# A nanobody against a CHRD domain-containing protein

The target is a CHRD domain-containing protein from Alphaproteobacteria.

Target sequence: MNALSKAGLIGALASGAMLAGCATVEEAVVQKTAETYHATLTGAQETHGGDPDGYATAQLSVADRIDQVCYDINDIRNIGPITAIHIHRGAPGVDGPPVWTLKQANEGGWKDCTDKAEWMQDAFENHFRGFYVNIHTTEYPNGAIRGQFGD

Starting nanobody, numbered sequentially along the chain: EVQLVESGGGLVRAGGSLRLSCAASLRYYSFEVLIMGWFRQDPGKEREFVAAISGDGSSTSYPDSVKGRFTISKDNARNAVYLQMNNLKPEDTAVYYCAVLSDGYYDPDYYNYWGQGTQVTVSS

The predicted pose of the binder on its target:
């Protein structure tokens, strides 16, 4: 099983698809399940020092056909009060500006979706390589934990 | 993918005011998400933090040396950030740089994109 086959099955409930090519077969269905990309966040990945015990996971679900990206930040452990969560451009070990400021859901989780943003075209084409997520806390205002997206 | 151009520098007498502007040209970033800052530098010295502003403009930060005299502001519709400098002193003489933050507010190593700078000279 390769990394490309690890995509989540968001939207598997309605597996309609567009034709791949000329079209014309009754079940040449192009409607796709969302692709998913994962990051494991740790303090060691922060370039200037992070929270040594901190941990989280992050998932991006991408419905490429409708240009929608959803995030879900999970399993947050051993970090102090969160002040911000951002998705940034940057290779491993390289810092870059944020492209997305994440919002806490009304229920208290960190999940939301957006459509069409200026950074998304490049991200889709590169399967989110060169993007990372980090969590800022009151104790670690420059970033407590960081993780690179990929599969 | 980010280009920054400062303007508004010049010669001013102590006690005077200047307003610096920084225009951004962006690709693959939204200006309203970017955290912007101003730094200044004398020849032969390290860049000194002057001001920072959050993406939506709601939070600002200044060192004690300029607090109360300098005000950073941001116009997301115009892709511009400004520095209003009042009650200028000779020690404010420097090249002033606009910058985009990656992670930290106060350390120039956390800023990825810089303008070419604008000279401010305060005569006594």
């Amino acid at each position: 099983m390769n990394a490309l086959s690890k995509a989540g099955l968001i939207g598997a409930l309605a597996s309609g698809a567009m034709l791949a090519g000329c079209a014309t077969v009754e079940e040449a269905v192009v409607q796709k399940t969302a692709e998913t990309y994962h990051a494991t966040l740790t303090g060691a990945q922060e370039t200037h020092g992070g929270d040594p015990d901190g941990y989280a996971t992050a998932q991006l679900s991408v419905a490429d056909r409708i240009d929608q990206v959803c995030y879900d930040i999970n399993d947050i452990r051993n970090i102090g009060p969160i002040t911000a969560i951002h998705i940034h451009r940057g290779a491993p070990g390289v810092d870059g500006p944020p492209v997305w400021t994440l919002k806490q859901a009304n229920e208290g989780g960190w999940k939301d979706c957006t459509d069409k943003a200026e950074w998304m075209q490049d991200a889709f084409e590169n399967h989110f390589r060169g993007f990372y997520v980090n969590i800022h806390t009151t104790e670690y205002p420059n970033g407590a934990i960081r993780g690179q997206f990929g599969d | 993918e980010v280009q920054l151009v400062e303007s508004g520098g010049g010669l001013v007498r102590a006690g005077g005011s200047l307003r610096l502007s920084c225009a951004a040209s962006l690709r693959y970033y939204s200006f309203e998400v970017l955290i912007m800052g101003w730094f200044r530098q004398d020849p032969g010295k390290e860049r000194e933090f002057v001001a920072a502003i959050s993406g939506d403009g709601s939070s600002t930060s200044y060192p004690d040396s300029v607090k109360g005299r300098f005000t950073i502001s941001k116009d997301n519709a115009r892709n511009a950030v400004y520095l209003q400098m009042n009650n200028l002193k000779p020690e404010d003489t420097a090249v002033y740089y606009c910058a985009v933050l990656s992670d930290g507010y106060y350390d120039p190593d956390y800023y990825n994109y810089w303008g070419q700078g604008t000279q401010v000279t305060v005569s006594s």

All structures and effects on binding described here are computed, not measured.

## The binder loops around target Pro97

The first mutant alters the binder through Val100Trp, and its predicted affinity falls steeply. Val100, in CDR3, rests against Pro97 in a loop of the target. With tryptophan there, the binder cannot be placed on the target with confidence. A plausible inference is that the space beside the proline suits a compact nonpolar group and cannot take an indole ring. The starting sequence remains the best design so far.

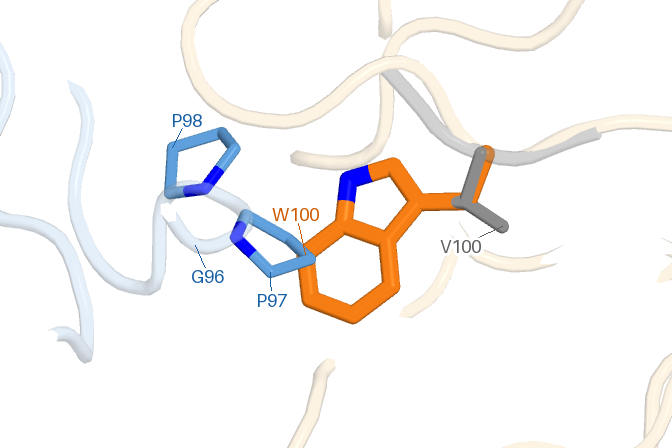
Val100Trp is overlaid on the earlier pose, with the old side chain in gray, the new one in orange and target Gly96, Pro97 and Pro98 in blue. Dashes in these pictures mark polar contacts in a single prediction; the text goes by what most predictions agree on, which may be fewer bonds.

The mutant carrying Tyr29Phe and Tyr110Thr looks, in prediction, like a far worse binder than the best design so far. Tyr29 of CDR1 lies against target Arg89, Pro97 and Val99, while Tyr110 of CDR3 meets target His48 and Asn142. One replacement removes a hydroxyl and the other an aromatic ring. No reliable complex emerges to show which matters, and neither is kept.

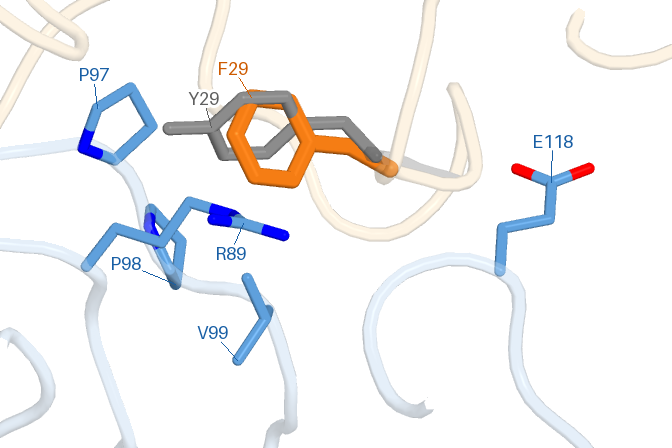
Tyr29Phe is superimposed on the earlier pose beside target Arg89, Pro97 and Val99.

If Tyr29Asp and Asn112Tyr go ahead, the best design so far is expected to remain much the better binder. Asn112, in CDR3, hydrogen-bonds to the backbone of target Asp95 and touches Gly96 and Pro97. Tyrosine may not fit there, or the short aspartate may fail to cover the surface under Tyr29, despite the opposite charge of target Arg89. The mutant's position is too uncertain to decide, and both replacements are dropped.

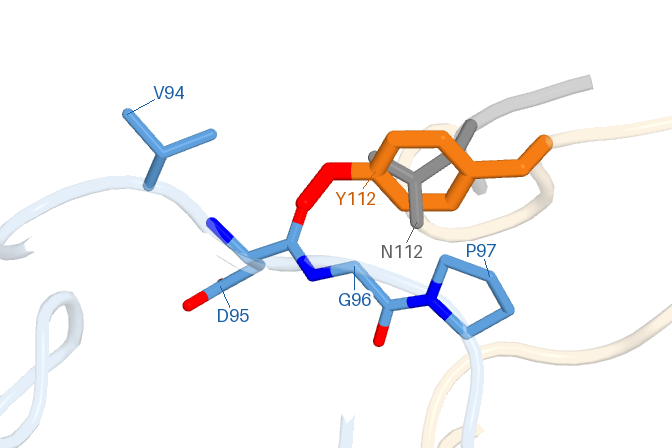
Asn112Tyr is shown with target Val94, Asp95, Gly96 and Pro97.

Where Val33Ile and Ser102Thr are made, computed affinity drops sharply. Val33 of CDR1 sits on target Pro98 and Val99, and Ser102 of CDR3 on target Asp95 and Gly96. Each replacement adds only one carbon, yet the binder no longer has a well-defined placement. The contacts do not explain so large a loss, and the pair is set aside.

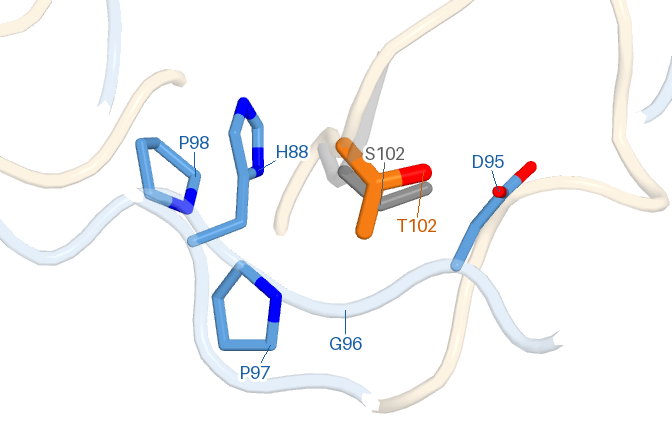
Ser102Thr appears beside target His88, Asp95, Gly96 and Pro97.

All told, the Tyr29Lys mutant is predicted to bind far more weakly. This replacement isolates position 29, exchanging the ring that covers target Arg89, Pro97 and Val99 for a flexible, positively charged chain. The new contacts cannot be established, but lost packing and repulsion from the arginine are both reasonable explanations. Tyr29 stays.

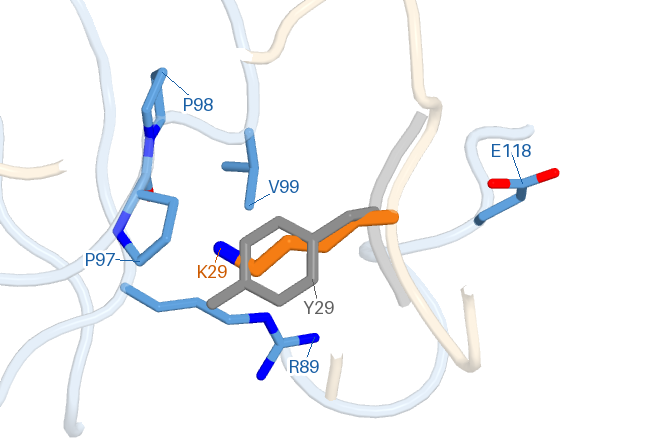
Tyr29Lys is laid onto the earlier pose near target Arg89, Pro97, Val99 and Glu118.

## CDR3 and the polar surface near target Asp95 and Asn142

The binder is next modified through Asp103Asn and Tyr110Leu, and its modelled affinity falls a long way. Asp103 of CDR3 hydrogen-bonds to target Asn134 but lies near the like charges of target Glu46 and Asp95. Asparagine removes the binder's charge there, while leucine replaces the ring that meets target His48 and Asn142. With no dependable structure for the mutant, the loss cannot be assigned to either, and both are discarded.

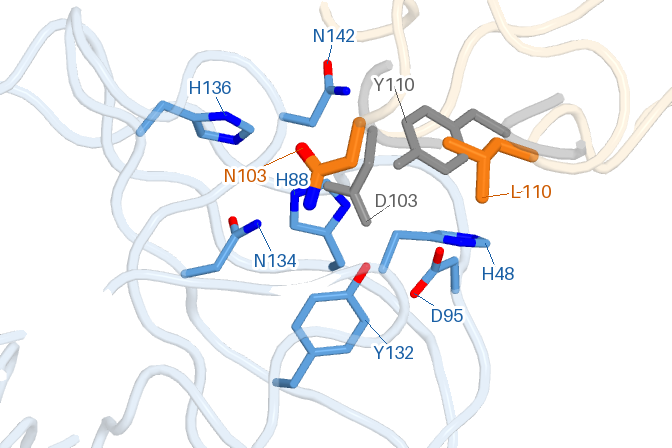
Asp103Asn and Tyr110Leu are overlaid on the earlier pose among target His48, Asp95, Asn134 and Asn142.

The Asp103Ser mutant looks, by computation, like neither a better nor a worse binder than the best design so far. Serine gives up the hydrogen bond to target Asn134, forms one to Asp95 and brings no negative charge to this acidic neighbourhood. These changes may roughly cancel, which suggests that a charge is not essential here. With nothing gained, Asp103 is retained.

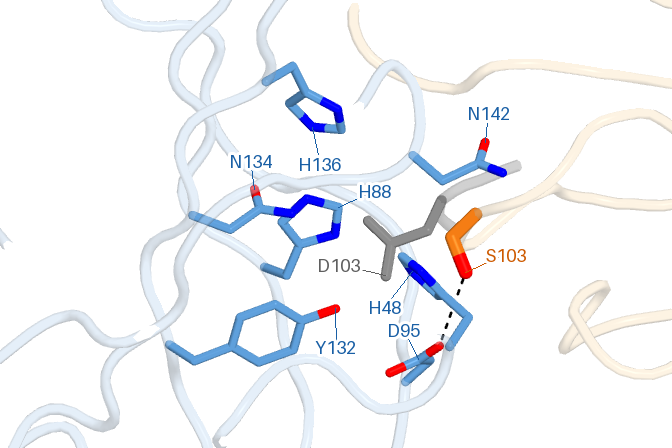
Asp103Ser is shown with target His88, Asp95, Asn134 and His136.

If Ser102Arg and Gly104Trp are introduced, the best design so far is predicted to be the better binder by a wide margin. Ser102 lies against target Asp95 and Gly96, and Gly104, also in CDR3, only grazes target Asn142. Arginine could in principle pair with the aspartate, but no convincing bound arrangement appears. Two large side chains so close together may crowd or reshape the loop. Neither is carried forward.

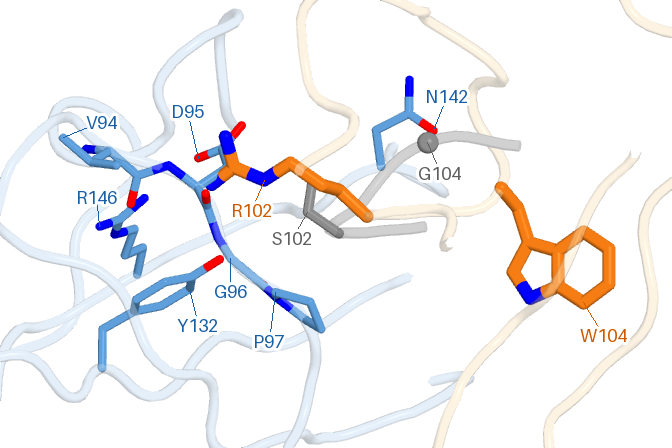
Ser102Arg and Gly104Trp are superimposed on the earlier pose near target Asp95, Gly96, Tyr132 and Asn142.

Where Leu34Phe and Tyr110Lys are made, predicted affinity plunges. Leu34 of CDR1 makes only glancing contact with target Pro97 and Pro98, whereas Tyr110 leans on target His48 and Asn142. The larger phenylalanine might disturb CDR1, or lysine might be poorly accommodated at position 110. The mutant's orientation is unresolved, so these remain guesses, and the pair is dropped.

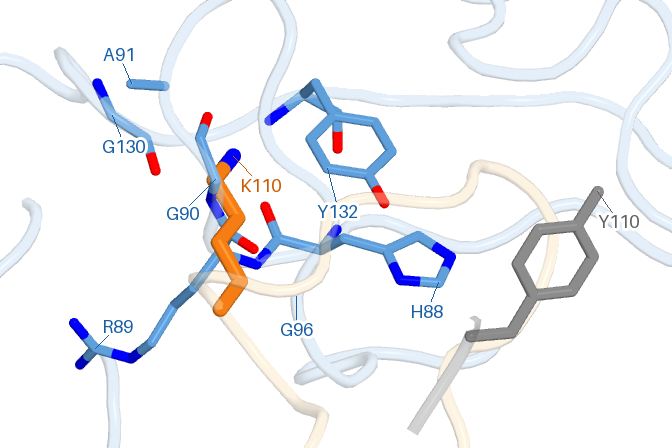
Tyr110Lys is laid onto the earlier pose, with target His88, Arg89, Gly96 and Tyr132 among the residues drawn.

On balance, the Gly104Asn mutant is computed to bind more strongly. Asparagine, like glycine, only brushes target Asn142, so local contacts do not explain the gain. Elsewhere, binder Tyr28 gains contact with target Trp119, binder Val33 leaves target Pro98, and binder Asp103 is no longer close to target Glu46. Replacing the flexible glycine may favor a loop shape that seats the binder a little differently. This mutant becomes the best design so far.

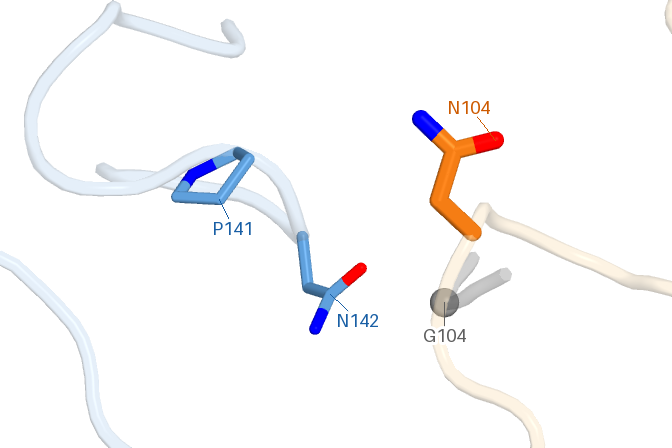
Gly104Asn appears beside target Pro141 and Asn142.

## CDR1 and the surface from target Arg89 to Trp119

The design carrying Asn104 is altered through Tyr29Trp and Ser102Tyr, and its expected affinity falls heavily. Tryptophan preserves aromatic character at the site facing target Arg89, Pro97 and Val99, but it is larger and lacks the hydroxyl. Tyrosine puts a rigid ring where serine meets target Asp95 and Gly96. Either could spoil the fit, and no trustworthy complex distinguishes them. Both are left behind.

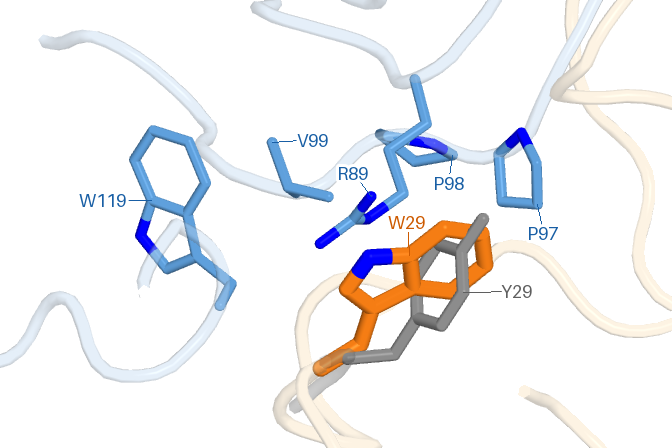
Tyr29Trp is overlaid on the earlier pose beside target Arg89, Pro97, Val99 and Trp119.

The mutant combining Tyr28Asn and Ser102Leu looks like a much poorer binder in prediction than the best design so far. In that design, Tyr28 of CDR1 lies against target Trp119, Gln121 and Asp122, and its backbone hydrogen-bonds to target Arg89. Asparagine offers less packing surface, while leucine brings a branched nonpolar group toward target Asp95. The binding geometry becomes uncertain, leaving their separate effects unknown. Neither is kept.

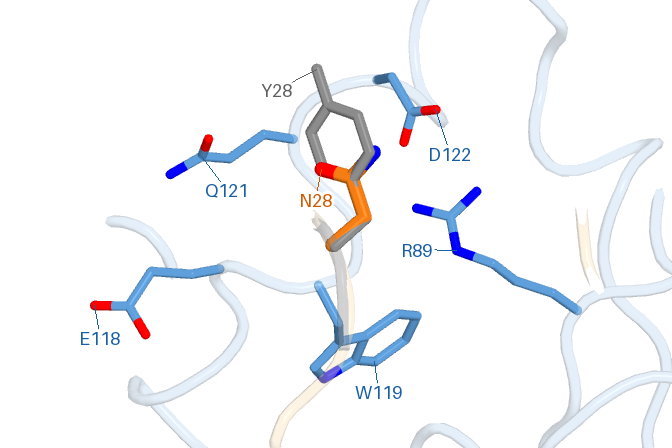
Tyr28Asn is superimposed on the earlier pose near target Arg89, Trp119, Gln121 and Asp122.

If Val33Tyr and Asn112Ser go ahead, the best design so far is predicted to be outperformed. Val33 touches only target Val99, whereas tyrosine extends along the strand over Val99, Trp100 and Thr101 and reaches Trp119. Asn112 by now scarcely meets target Asp95, and the smaller serine settles against Pro97. Binder Ser30 also gains contact with target Trp119 as binder Tyr28 loses it. The ring's broader coverage is an attractive explanation, but serine may contribute too. Both are carried forward.

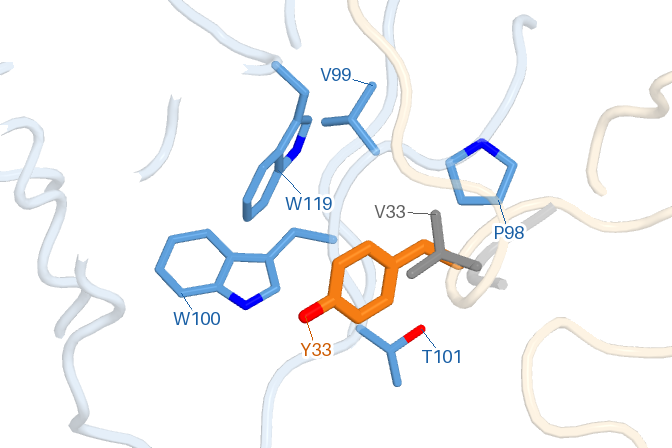
Val33Tyr is shown with target Pro98, Val99, Trp100, Thr101 and Trp119.

## CDR3 beside target His48 and Asp95

Where Tyr110Ser and Tyr111Val are made, the binder's computed affinity climbs. At this stage Tyr110 rests on target His48 and Asp95, and serine keeps only a faint contact with His48. Neither tyrosine nor valine at binder position 111 touches the target consistently. The contacts therefore do not account for the improvement, although smaller side chains might let CDR3 settle more easily. Both replacements join the best design so far.

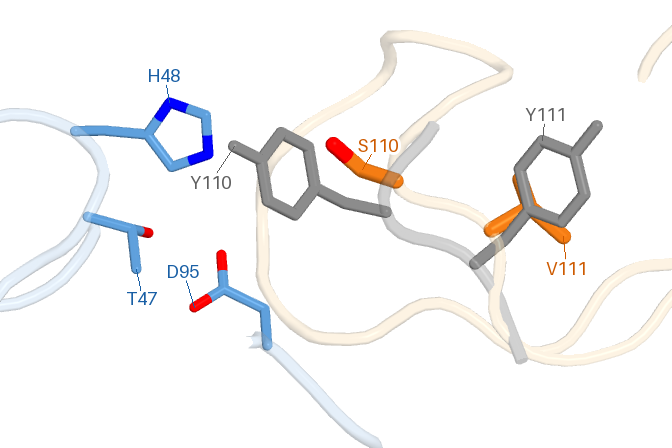
Tyr110Ser and Tyr111Val are drawn with target Thr47, His48 and Asp95.

All told, the Ser102Glu mutant is expected to bind about as well as the best design so far. Glutamate preserves the backbone hydrogen bond to target His88 and the packing against Asp95 and Gly96, while placing a like charge near Asp95. In CDR1, Tyr28 gains packing against target Arg89 and Tyr29 loses its hydrogen bond to that residue. Position 102 can thus accept a longer side chain in this design, perhaps because its hydrogen bond uses the main chain. Ser102 stays.

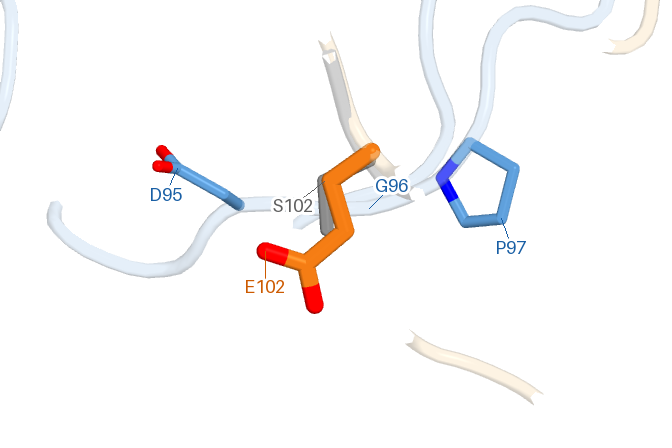
Ser102Glu appears beside target Asp95, Gly96 and Pro97.

## CDR1 along the strand at target Val99

Modified through Tyr29Leu and Ile35Leu, the binder loses predicted affinity. Tyr29 hydrogen-bonds to target Arg89 and covers Arg89, Pro97 and Val99, whereas leucine merely skims Arg89, Val99 and Trp119. Position 35 of CDR1 meets target Pro98 with either side chain, and binder Val100 loses its contact with target Pro97. The contacts point toward the missing ring and hydroxyl at position 29, though an effect of Ile35Leu cannot be excluded. Neither replacement is adopted.

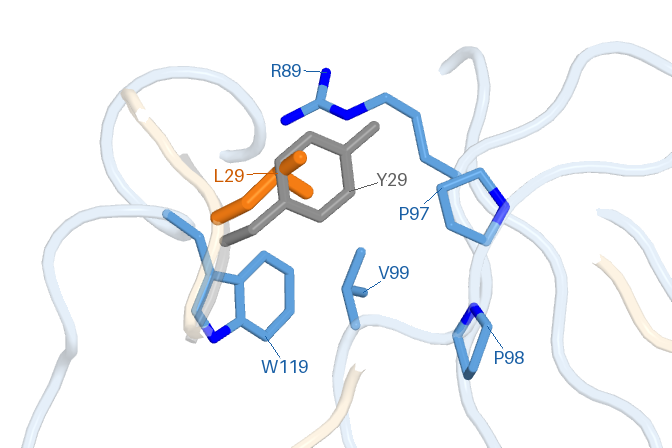
Tyr29Leu is shown with target Arg89, Pro97, Val99 and Trp119.

The mutant with Tyr33Val and Asp103Asn looks, as modelled, like a worse binder than the best design so far. Returning to valine gives up target Trp100, Thr101 and Trp119, leaving only Val99. Asparagine at position 103 hydrogen-bonds to target Asp95 in place of Asn134. The result agrees with a useful role for Tyr33, but again that position does not change alone. Tyr33 and Asp103 are retained.

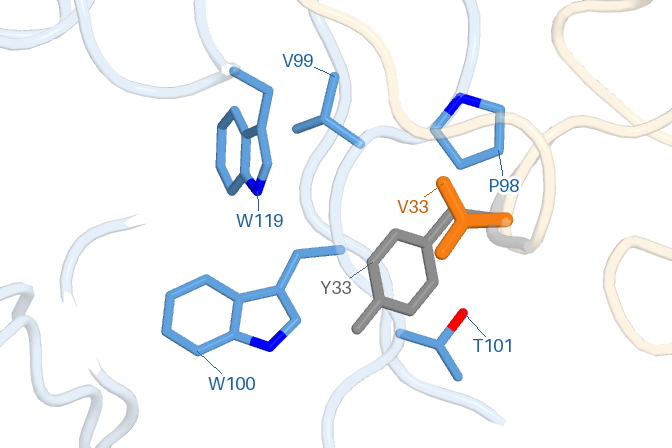
Tyr33Val is drawn beside target Val99, Trp100, Thr101 and Trp119.

## The interface as a whole

The best design overall carries Val33Tyr, Gly104Asn, Tyr110Ser, Tyr111Val and Asn112Ser. It is predicted to bind far better than the starting nanobody, and its interface is modelled with confidence.

Final sequence: EVQLVESGGGLVRAGGSLRLSCAASLRYYSFEYLIMGWFRQDPGKEREFVAAISGDGSSTSYPDSVKGRFTISKDNARNAVYLQMNNLKPEDTAVYYCAVLSDNYYDPDSVSYWGQGTQVTVSS

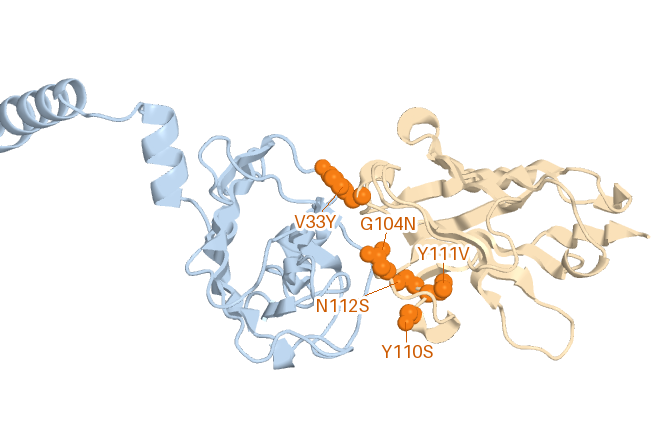
The whole final complex is shown with the target in pale blue, the binder in pale orange and the side chains that differ from the start as orange spheres.

The predictions favor a binder that covers the target's loop and strand from Asp95 to Thr101. Binder Tyr29, Val100, Ser112 and Tyr113 surround target Pro97, and binder Ile35 meets target Pro98. Tyrosine is preferred at position 29, where it combines packing with a hydrogen bond to target Arg89, and compact valine is preferred to tryptophan at 100. A tyrosine at 33, reaching along the strand to target Trp119, is favored together with a small serine at 112. Binder Tyr28 and Ser30 extend this surface to target Asp122 and Trp119, respectively.

On the polar side, binder Ser102 hydrogen-bonds through its backbone to target His88, binder Asp103 bonds to target Asn134, and binder Tyr105 rests on target His48 and Asn142. Glutamate at 102 and serine at 103 are each tolerated without benefit. Asparagine is favored over glycine at 104, as is the smaller pair Ser110 and Val111 over two tyrosines, for reasons their direct contacts do not reveal.

The clearest changes to avoid, according to the predictions, are lysine at 29 and tryptophan at 100. Every other replacement of Tyr29 also accompanies a loss, as do threonine, arginine, tyrosine and leucine at 102, but these occur only in double mutants and are less certain warnings.